The target is the phage gp6-like head-tail connector protein from Alcaligenaceae.

Target sequence: MISVVSYLAQEPLTVGEVKRYSRIDEDAEDGLIEQQIIPAARALAETRTGSIIRRGRFAEKITLGSALSVGAVTLVETVVVDGESVAFEAIEKGRRTVVLGQASAPKEAVVTFLAGVDISHYPGVRDWLLLTCGWMYRNRELMLTGSSAVNEMPRLYVDSLLVPLSLPPAF

Starting nanobody, numbered sequentially along the chain: QVQLVESGGGLVQPGGRLRLSCAASGFTSKINGMQWYRQSPGTERELVAAINLRRGSTDYGDSVKGRFTISRDNAKTTVYLEMNSLKPEDTATYYCSALALGDEYWGRGTQVTVSS

Predicted complex (target, then binder):
């Protein structure tokens, strides 16, 4: 299970960007956009890609020898086994990071690492986020009900925008 | 043991530039990454920049992204922090850290003061 230790960056979009893209000309919902819609769209993109978008420090419990569950890892900082920091090696395999310990037997460890991207280098992902924020704004009452109207976007085209950050299935 | 020596701090005017250096010595072949942190009085220490010494990947705190650049020398024993467009809020003690053999090593820090 991965958890956020701290974020190093703000959300990838601002309220102004969302409003301009979706032609929202009212200010009454700025708090909803900033505090609910933008984080939700970013979290959904992270779930669908398997990669961290909002840059930060994260912790994950894994069995050493396994890959971290997310992509876009920048630096593995520490590996803690039974409350003590241990030596480790981090190996890049495709878009995944494998964390190896020194012992021959696999051990459970808490790994702390930095991850995330500069969204300006991923214009398709930025467009996906903008589209999704706009859709969430227009359908905000349906988000709580799981209505089939929530799934009316042309998903194949929209999801292809996420490919640059998408992890292949782990086997 | 790893020892870290920071240099390059000083007094500079707003909009100015500084280059900090952090030289690592001792058991340096085992260093995985190096980082810059800063701390102003009354605040918590915050991460400024990080570099993966094997891969070259970098990361930055939001408040310095686009203005600061972390880099390394060819021998991977010295890291630099190029600080451009400095602001009064960048005033802090800047600390270098190294991540080696499961341990975290720290320098004594160097003062950066940005004032008119």

All structures and shifts in binding described here come from computation, not experiment.

Trial 1 is D103N, in the binder's CDR3, and it ranks better than the starting design. Neither Asp103 nor Asn103 keeps a steady contact with the target, so the contacts don't explain why removing this negative charge helps. The variant becomes the parent sequence, the best design so far and the base for the next swap.

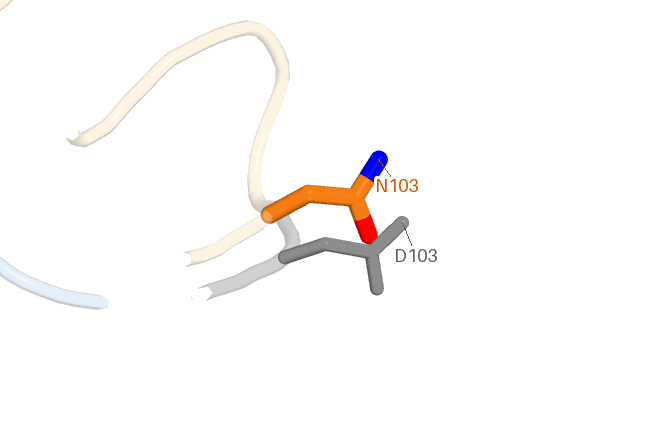
D103N is shown with the old side chain in gray and the new in orange; target residues, blue in close-ups, are too distant to appear here. Throughout, dashed lines are the polar contacts of just the one model drawn; the text follows the consensus of the predictions, so the two can differ.

Trial 2 combines Q35M, I51V and L101K, for a large predicted loss. In the parent sequence, Gln35 hydrogen-bonds to target Glu77 and rests against target Leu75, while Ile51 and Leu101 only graze the target. The variant has no reliable modelled position on the target. Methionine cannot donate that hydrogen bond, but none of the three swaps can be blamed individually.

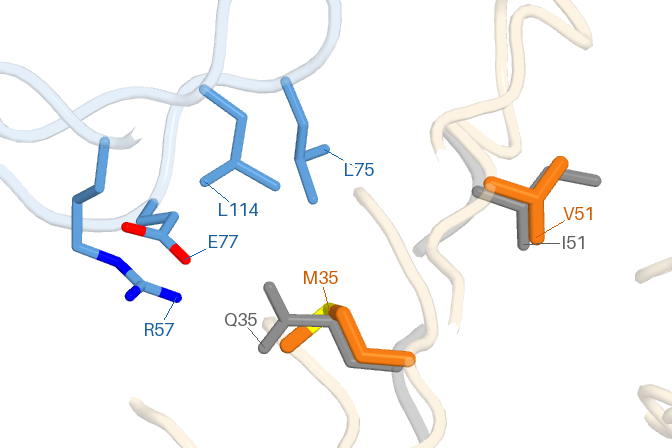
Q35M and I51V appear with target Arg57, Leu75, Glu77 and Leu114.

In trial 3, L99K ranks far worse. Leu99, in CDR3, lies against target Leu75 and Glu77, and with lysine there no convincing complex emerges. A positive charge near a glutamate might look attractive, but this spot probably needs a nonpolar side chain to cover Leu75.

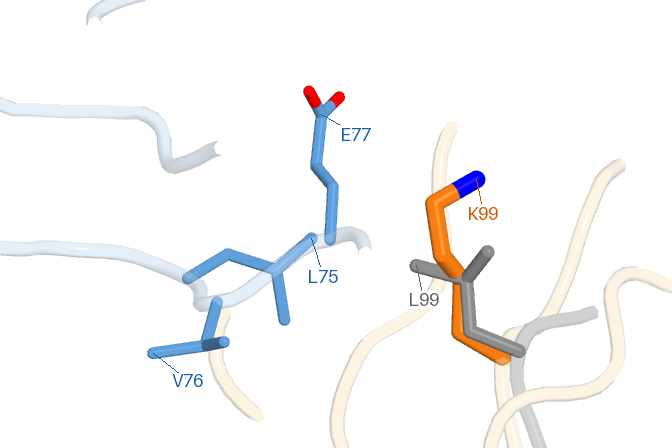
L99K is shown beside target Leu75, Val76 and Glu77.

Trial 4, N32T in CDR1, is predicted to diminish binding. Asn32 brushes target Leu75 and Phe88, whereas threonine keeps only the touch on Leu75. The shorter, branched side chain may fail to reach Phe88, though such faint contacts are thin evidence.

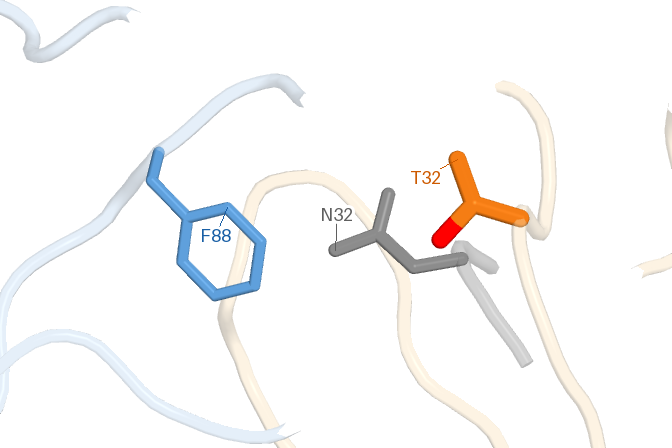
N32T is shown near target Phe88.

With D59E in trial 5, predicted binding is stronger. Asp59, in CDR2, forms a salt bridge with target Arg55 and sits against target Thr74. Glutamate keeps the bridge and trades the Thr74 contact for packing against target Leu8, Arg55 and Leu114. Its extra methylene plausibly lets it reach those leucines without giving up the charge pair. Glu59 joins the parent sequence.

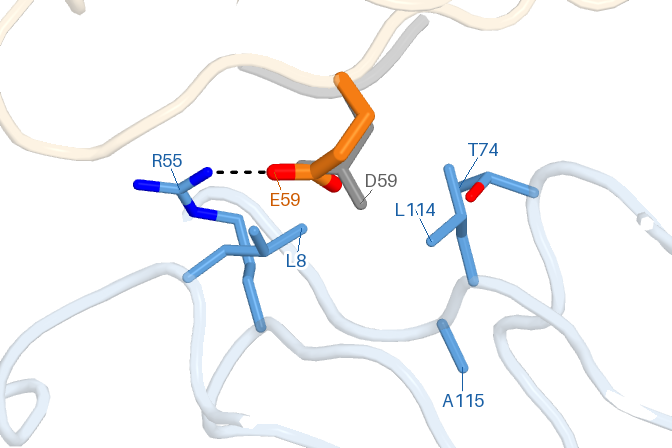
D59E appears among target Leu8, Arg55, Thr74 and Leu114.

Trial 6 makes N32V, G33I and N52H together and ranks far worse. Binder Asn52 had been hydrogen-bonding to the backbone of target Thr74 and leaning on Leu75, with binder Asn32 and Gly33 making only light contact. The variant cannot be placed with confidence. Crowding at position 33 or loss of the hydrogen bond could be responsible, but the trial doesn't separate them.

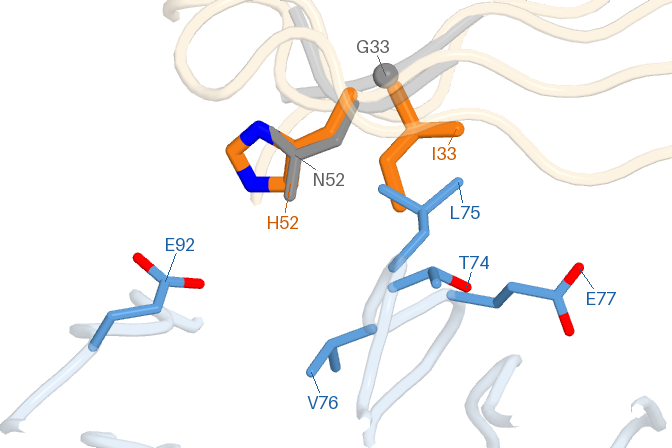
N52H and G33I are overlaid on the earlier complex, near target Thr74, Leu75, Val76 and Glu77.

Trial 7 brings N52Y, R55T and L99V, and predicted binding is much weaker. All three replaced binder residues engage one stretch of the target: Asn52 and Arg55 hydrogen-bond to the backbone of target Thr74 and Val73 respectively, and Leu99 covers target Leu75. No trustworthy arrangement is found for the variant, perhaps because so much of that grip changes at once.

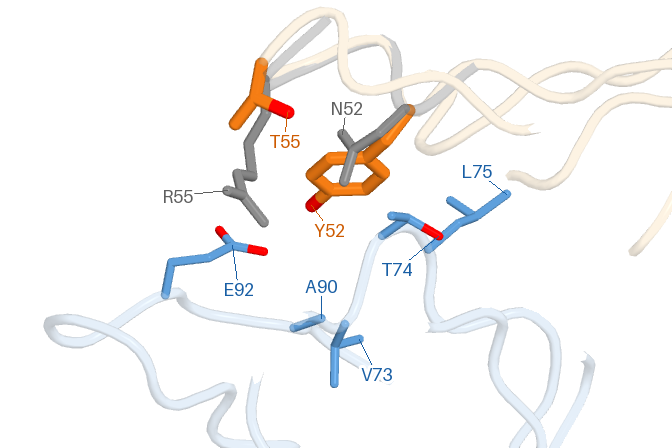
N52Y and R55T are superimposed on the earlier complex, with target Val73, Thr74, Leu75 and Glu92.

Trial 8 combines N32R, S57L and the reversion E59D, and is predicted to boost binding. Where Asn32 made only glancing contact, Arg32 lies along target Phe88 and Glu89, hydrogen-bonding to the backbone of the first and forming a salt bridge with the second. In CDR2, Leu57 settles against target Thr74, which serine hardly reached.

Some contacts go, too. Asp59 keeps its bridge to target Arg55 but lacks the glutamate's packing, and binder Arg55 loses its hydrogen bond to target Val73. This trial alone can't divide the credit, and all three swaps enter the parent sequence.

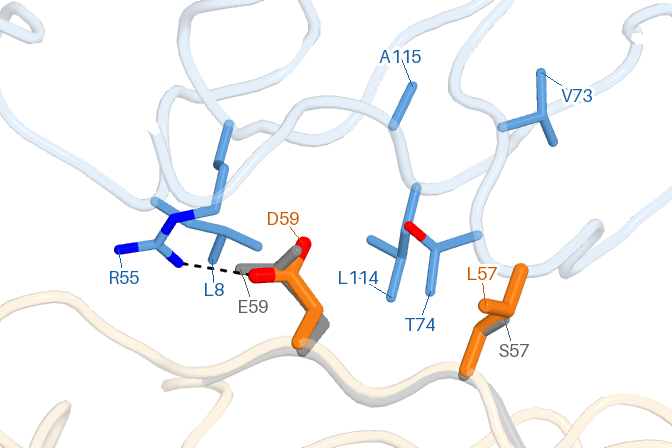
E59D and S57L are shown with target Leu8, Arg55, Val73, Thr74 and Leu114.

Trial 9, R32N, ranks about the same. Asparagine still rests on target Phe88, but the backbone hydrogen bond and the Glu89 salt bridge disappear, so they apparently add little. This variant also differs from the trial 1 design only by S57L, which points to Leu57 as the main source of the predicted gain in trial 8. The parent sequence keeps Arg32.

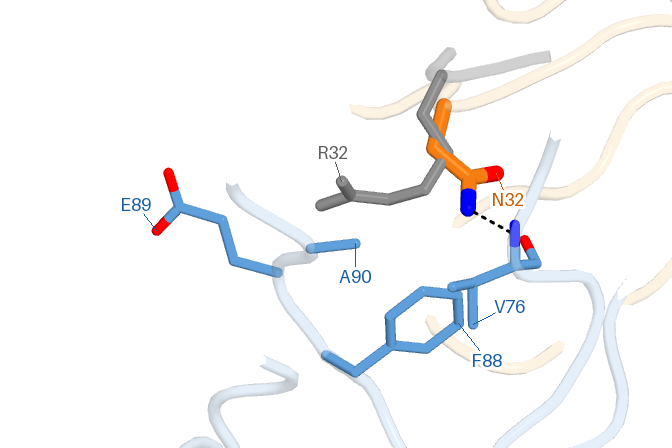
R32N appears beside target Val76, Phe88, Glu89 and Ala90.

In trial 10, L57I produces a large predicted loss. Both isomers sit against target Thr74, so the contacts offer no explanation. One possibility is that isoleucine, which branches next to the backbone, fits this part of CDR2 poorly.

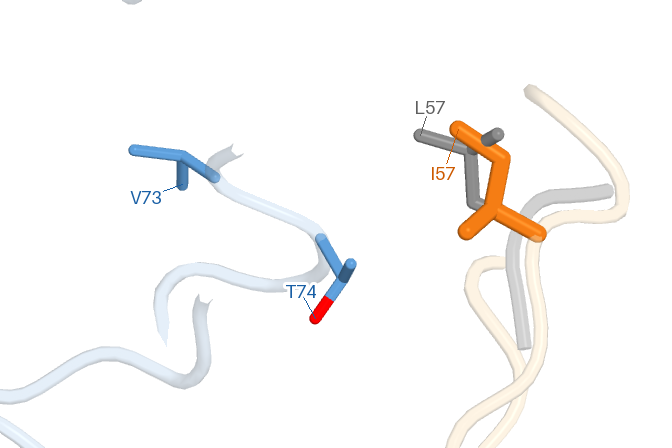
L57I is shown with target Val73 and Thr74.

Trial 11, L57Y, ranks far worse than the parent sequence. Tyrosine keeps the contact with target Thr74 and adds a hydrogen bond to target Glu92, while binder Asp59 gains one to Thr74. Those additions don't account for the result. Taken with isoleucine, it suggests that side-chain shape matters more at position 57 than extra hydrogen bonds do.

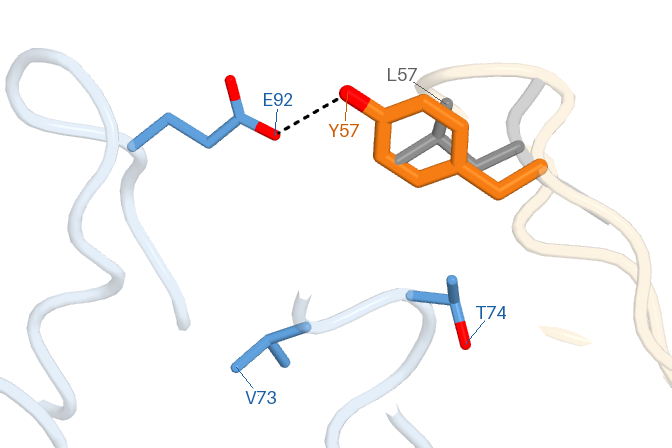
L57Y is shown with target Val73, Thr74 and Glu92.

Trial 12 is A50G, in CDR2, and it is predicted to diminish binding sharply. The alanine methyl only skims target Leu75 and Leu114, yet without it the binder's placement becomes uncertain. Glycine may leave a gap by those leucines or make the binder's backbone too flexible.

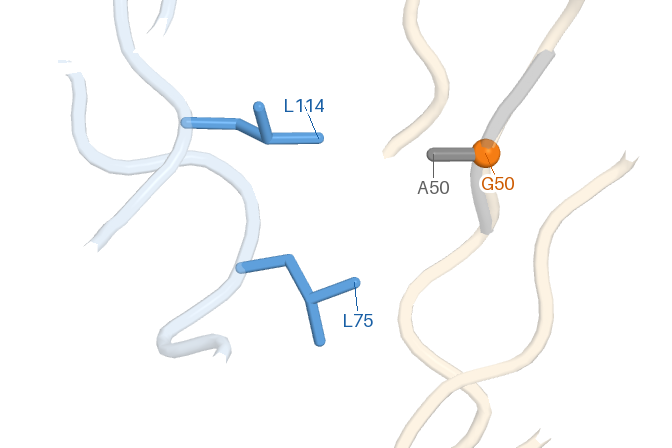
A50G is overlaid on the earlier complex, next to target Leu75 and Leu114.

D59Y, in trial 13, makes predicted binding far weaker. Tyrosine cannot replace the salt bridge from Asp59 to target Arg55, and no dependable complex results. Both aspartate and glutamate serve here, so the negative charge probably matters, although the ring's bulk could also be at fault.

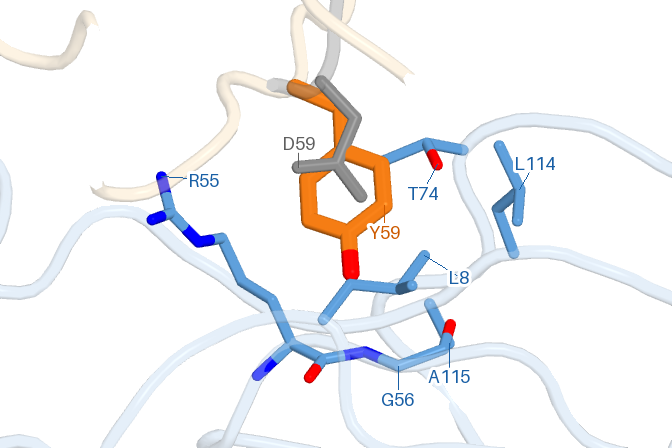
D59Y appears among target Leu8, Arg55, Thr74 and Leu114.

Trial 14, Q35L in CDR1, leaves predicted binding essentially unchanged. Leucine keeps the contact with target Leu75 and drops the hydrogen bond to target Glu77. That bond seems dispensable, or offset by nonpolar contact, so its loss alone is unlikely to explain trial 2. Gln35 stays in the parent sequence.

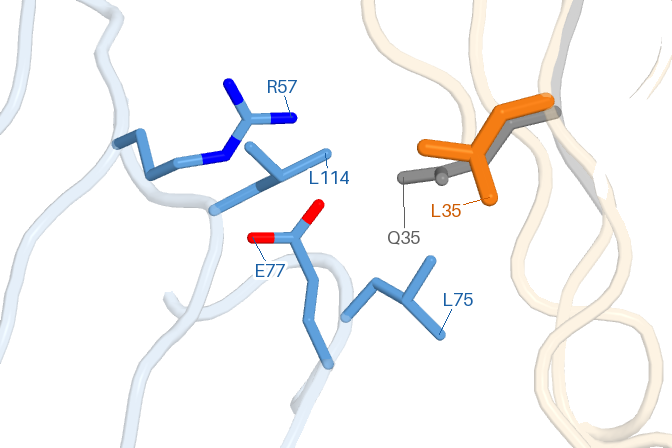
Q35L is shown near target Arg57, Leu75, Glu77 and Leu114.

Trial 15 joins R32D, T58I and L101Y, and the result is a large predicted loss. Asp32 gives up arginine's contacts with target Phe88 and Glu89 and merely grazes Leu75. The faint contact at binder position 58 moves from target Thr74 to Arg55, and Tyr101 hydrogen-bonds to target Gln102 where leucine brushed Val86 and Ala87.

Meanwhile, binder Tyr60, Asp62 and Lys65 each lose an interaction with target Arg55. Repulsion between Asp32 and target Glu89, or a shift in how the binder sits, could contribute, but no single swap is isolated.

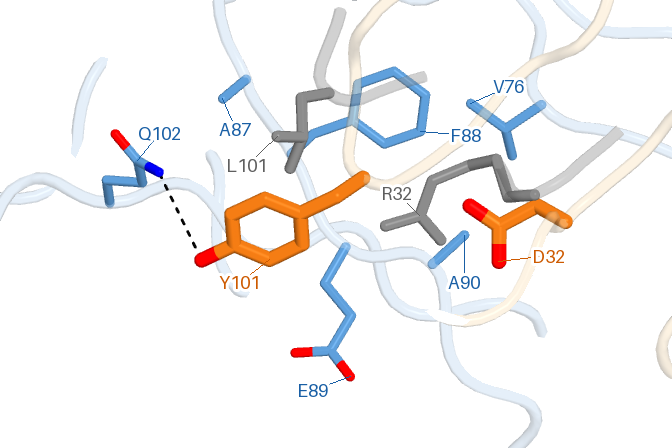
R32D and L101Y appear with target Ala87, Phe88, Glu89 and Gln102.

In trial 16, G33E ranks far worse. Gly33, in CDR1, lies just within reach of target Leu75, and the glutamate variant yields no well-defined complex. There may be little room for a side chain, especially an acidic one close to target Leu75 and Glu77.

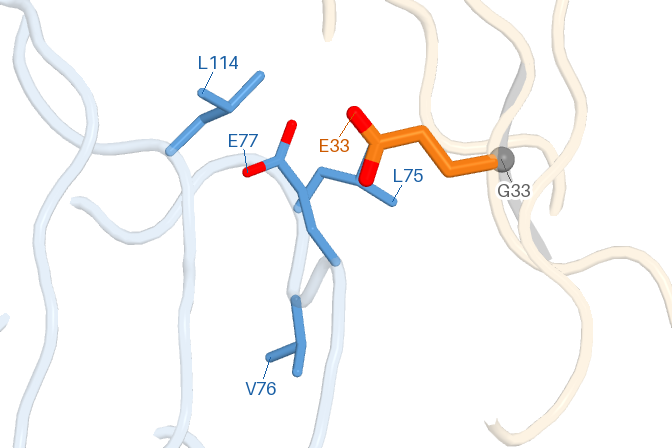
G33E is laid over the earlier complex, beside target Leu75, Val76, Glu77 and Leu114.

The best design overall is the one from trial 8. It carries N32R, S57L and D103N, ranks far better than the start, and has a confidently predicted interface.

Final sequence: QVQLVESGGGLVQPGGRLRLSCAASGFTSKIRGMQWYRQSPGTERELVAAINLRRGLTDYGDSVKGRFTISRDNAKTTVYLEMNSLKPEDTATYYCSALALGNEYWGRGTQVTVSS

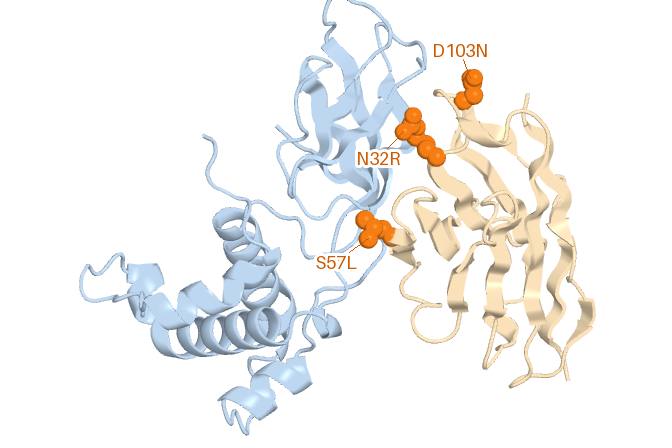
The whole final complex is shown with the target pale blue, the binder pale orange and the side chains that differ from the start as orange spheres.

The predictions favor a binder that fits closely along the target strand from Thr74 to Glu77. That means leucine at binder position 57 against Thr74, leucine at 99 over Leu75, and the small Gly33 and Ala50 nearby. Binder Asn52, which hydrogen-bonds to that strand, and binder Arg55, which pairs with target Glu92, look worth keeping, though they were changed only alongside other residues.

Around target Arg55, the predictions favor an acidic residue at binder position 59, supported by framework Tyr60, Asp62 and Lys65. Framework Leu47 covers target Leu8 and Leu114, and Tyr37 hydrogen-bonds to target Arg57, but these framework residues were never varied. There is more freedom at binder position 32 (arginine or asparagine, though not threonine) and 35 (glutamine or leucine), and asparagine is preferred to aspartate at 103.

The swaps to avoid, by these predictions, are lysine at 99, glutamate at 33, glycine at 50, tyrosine at 59, and isoleucine or tyrosine at 57. On this surface, an added hydrogen bond or salt bridge is not enough to expect stronger binding.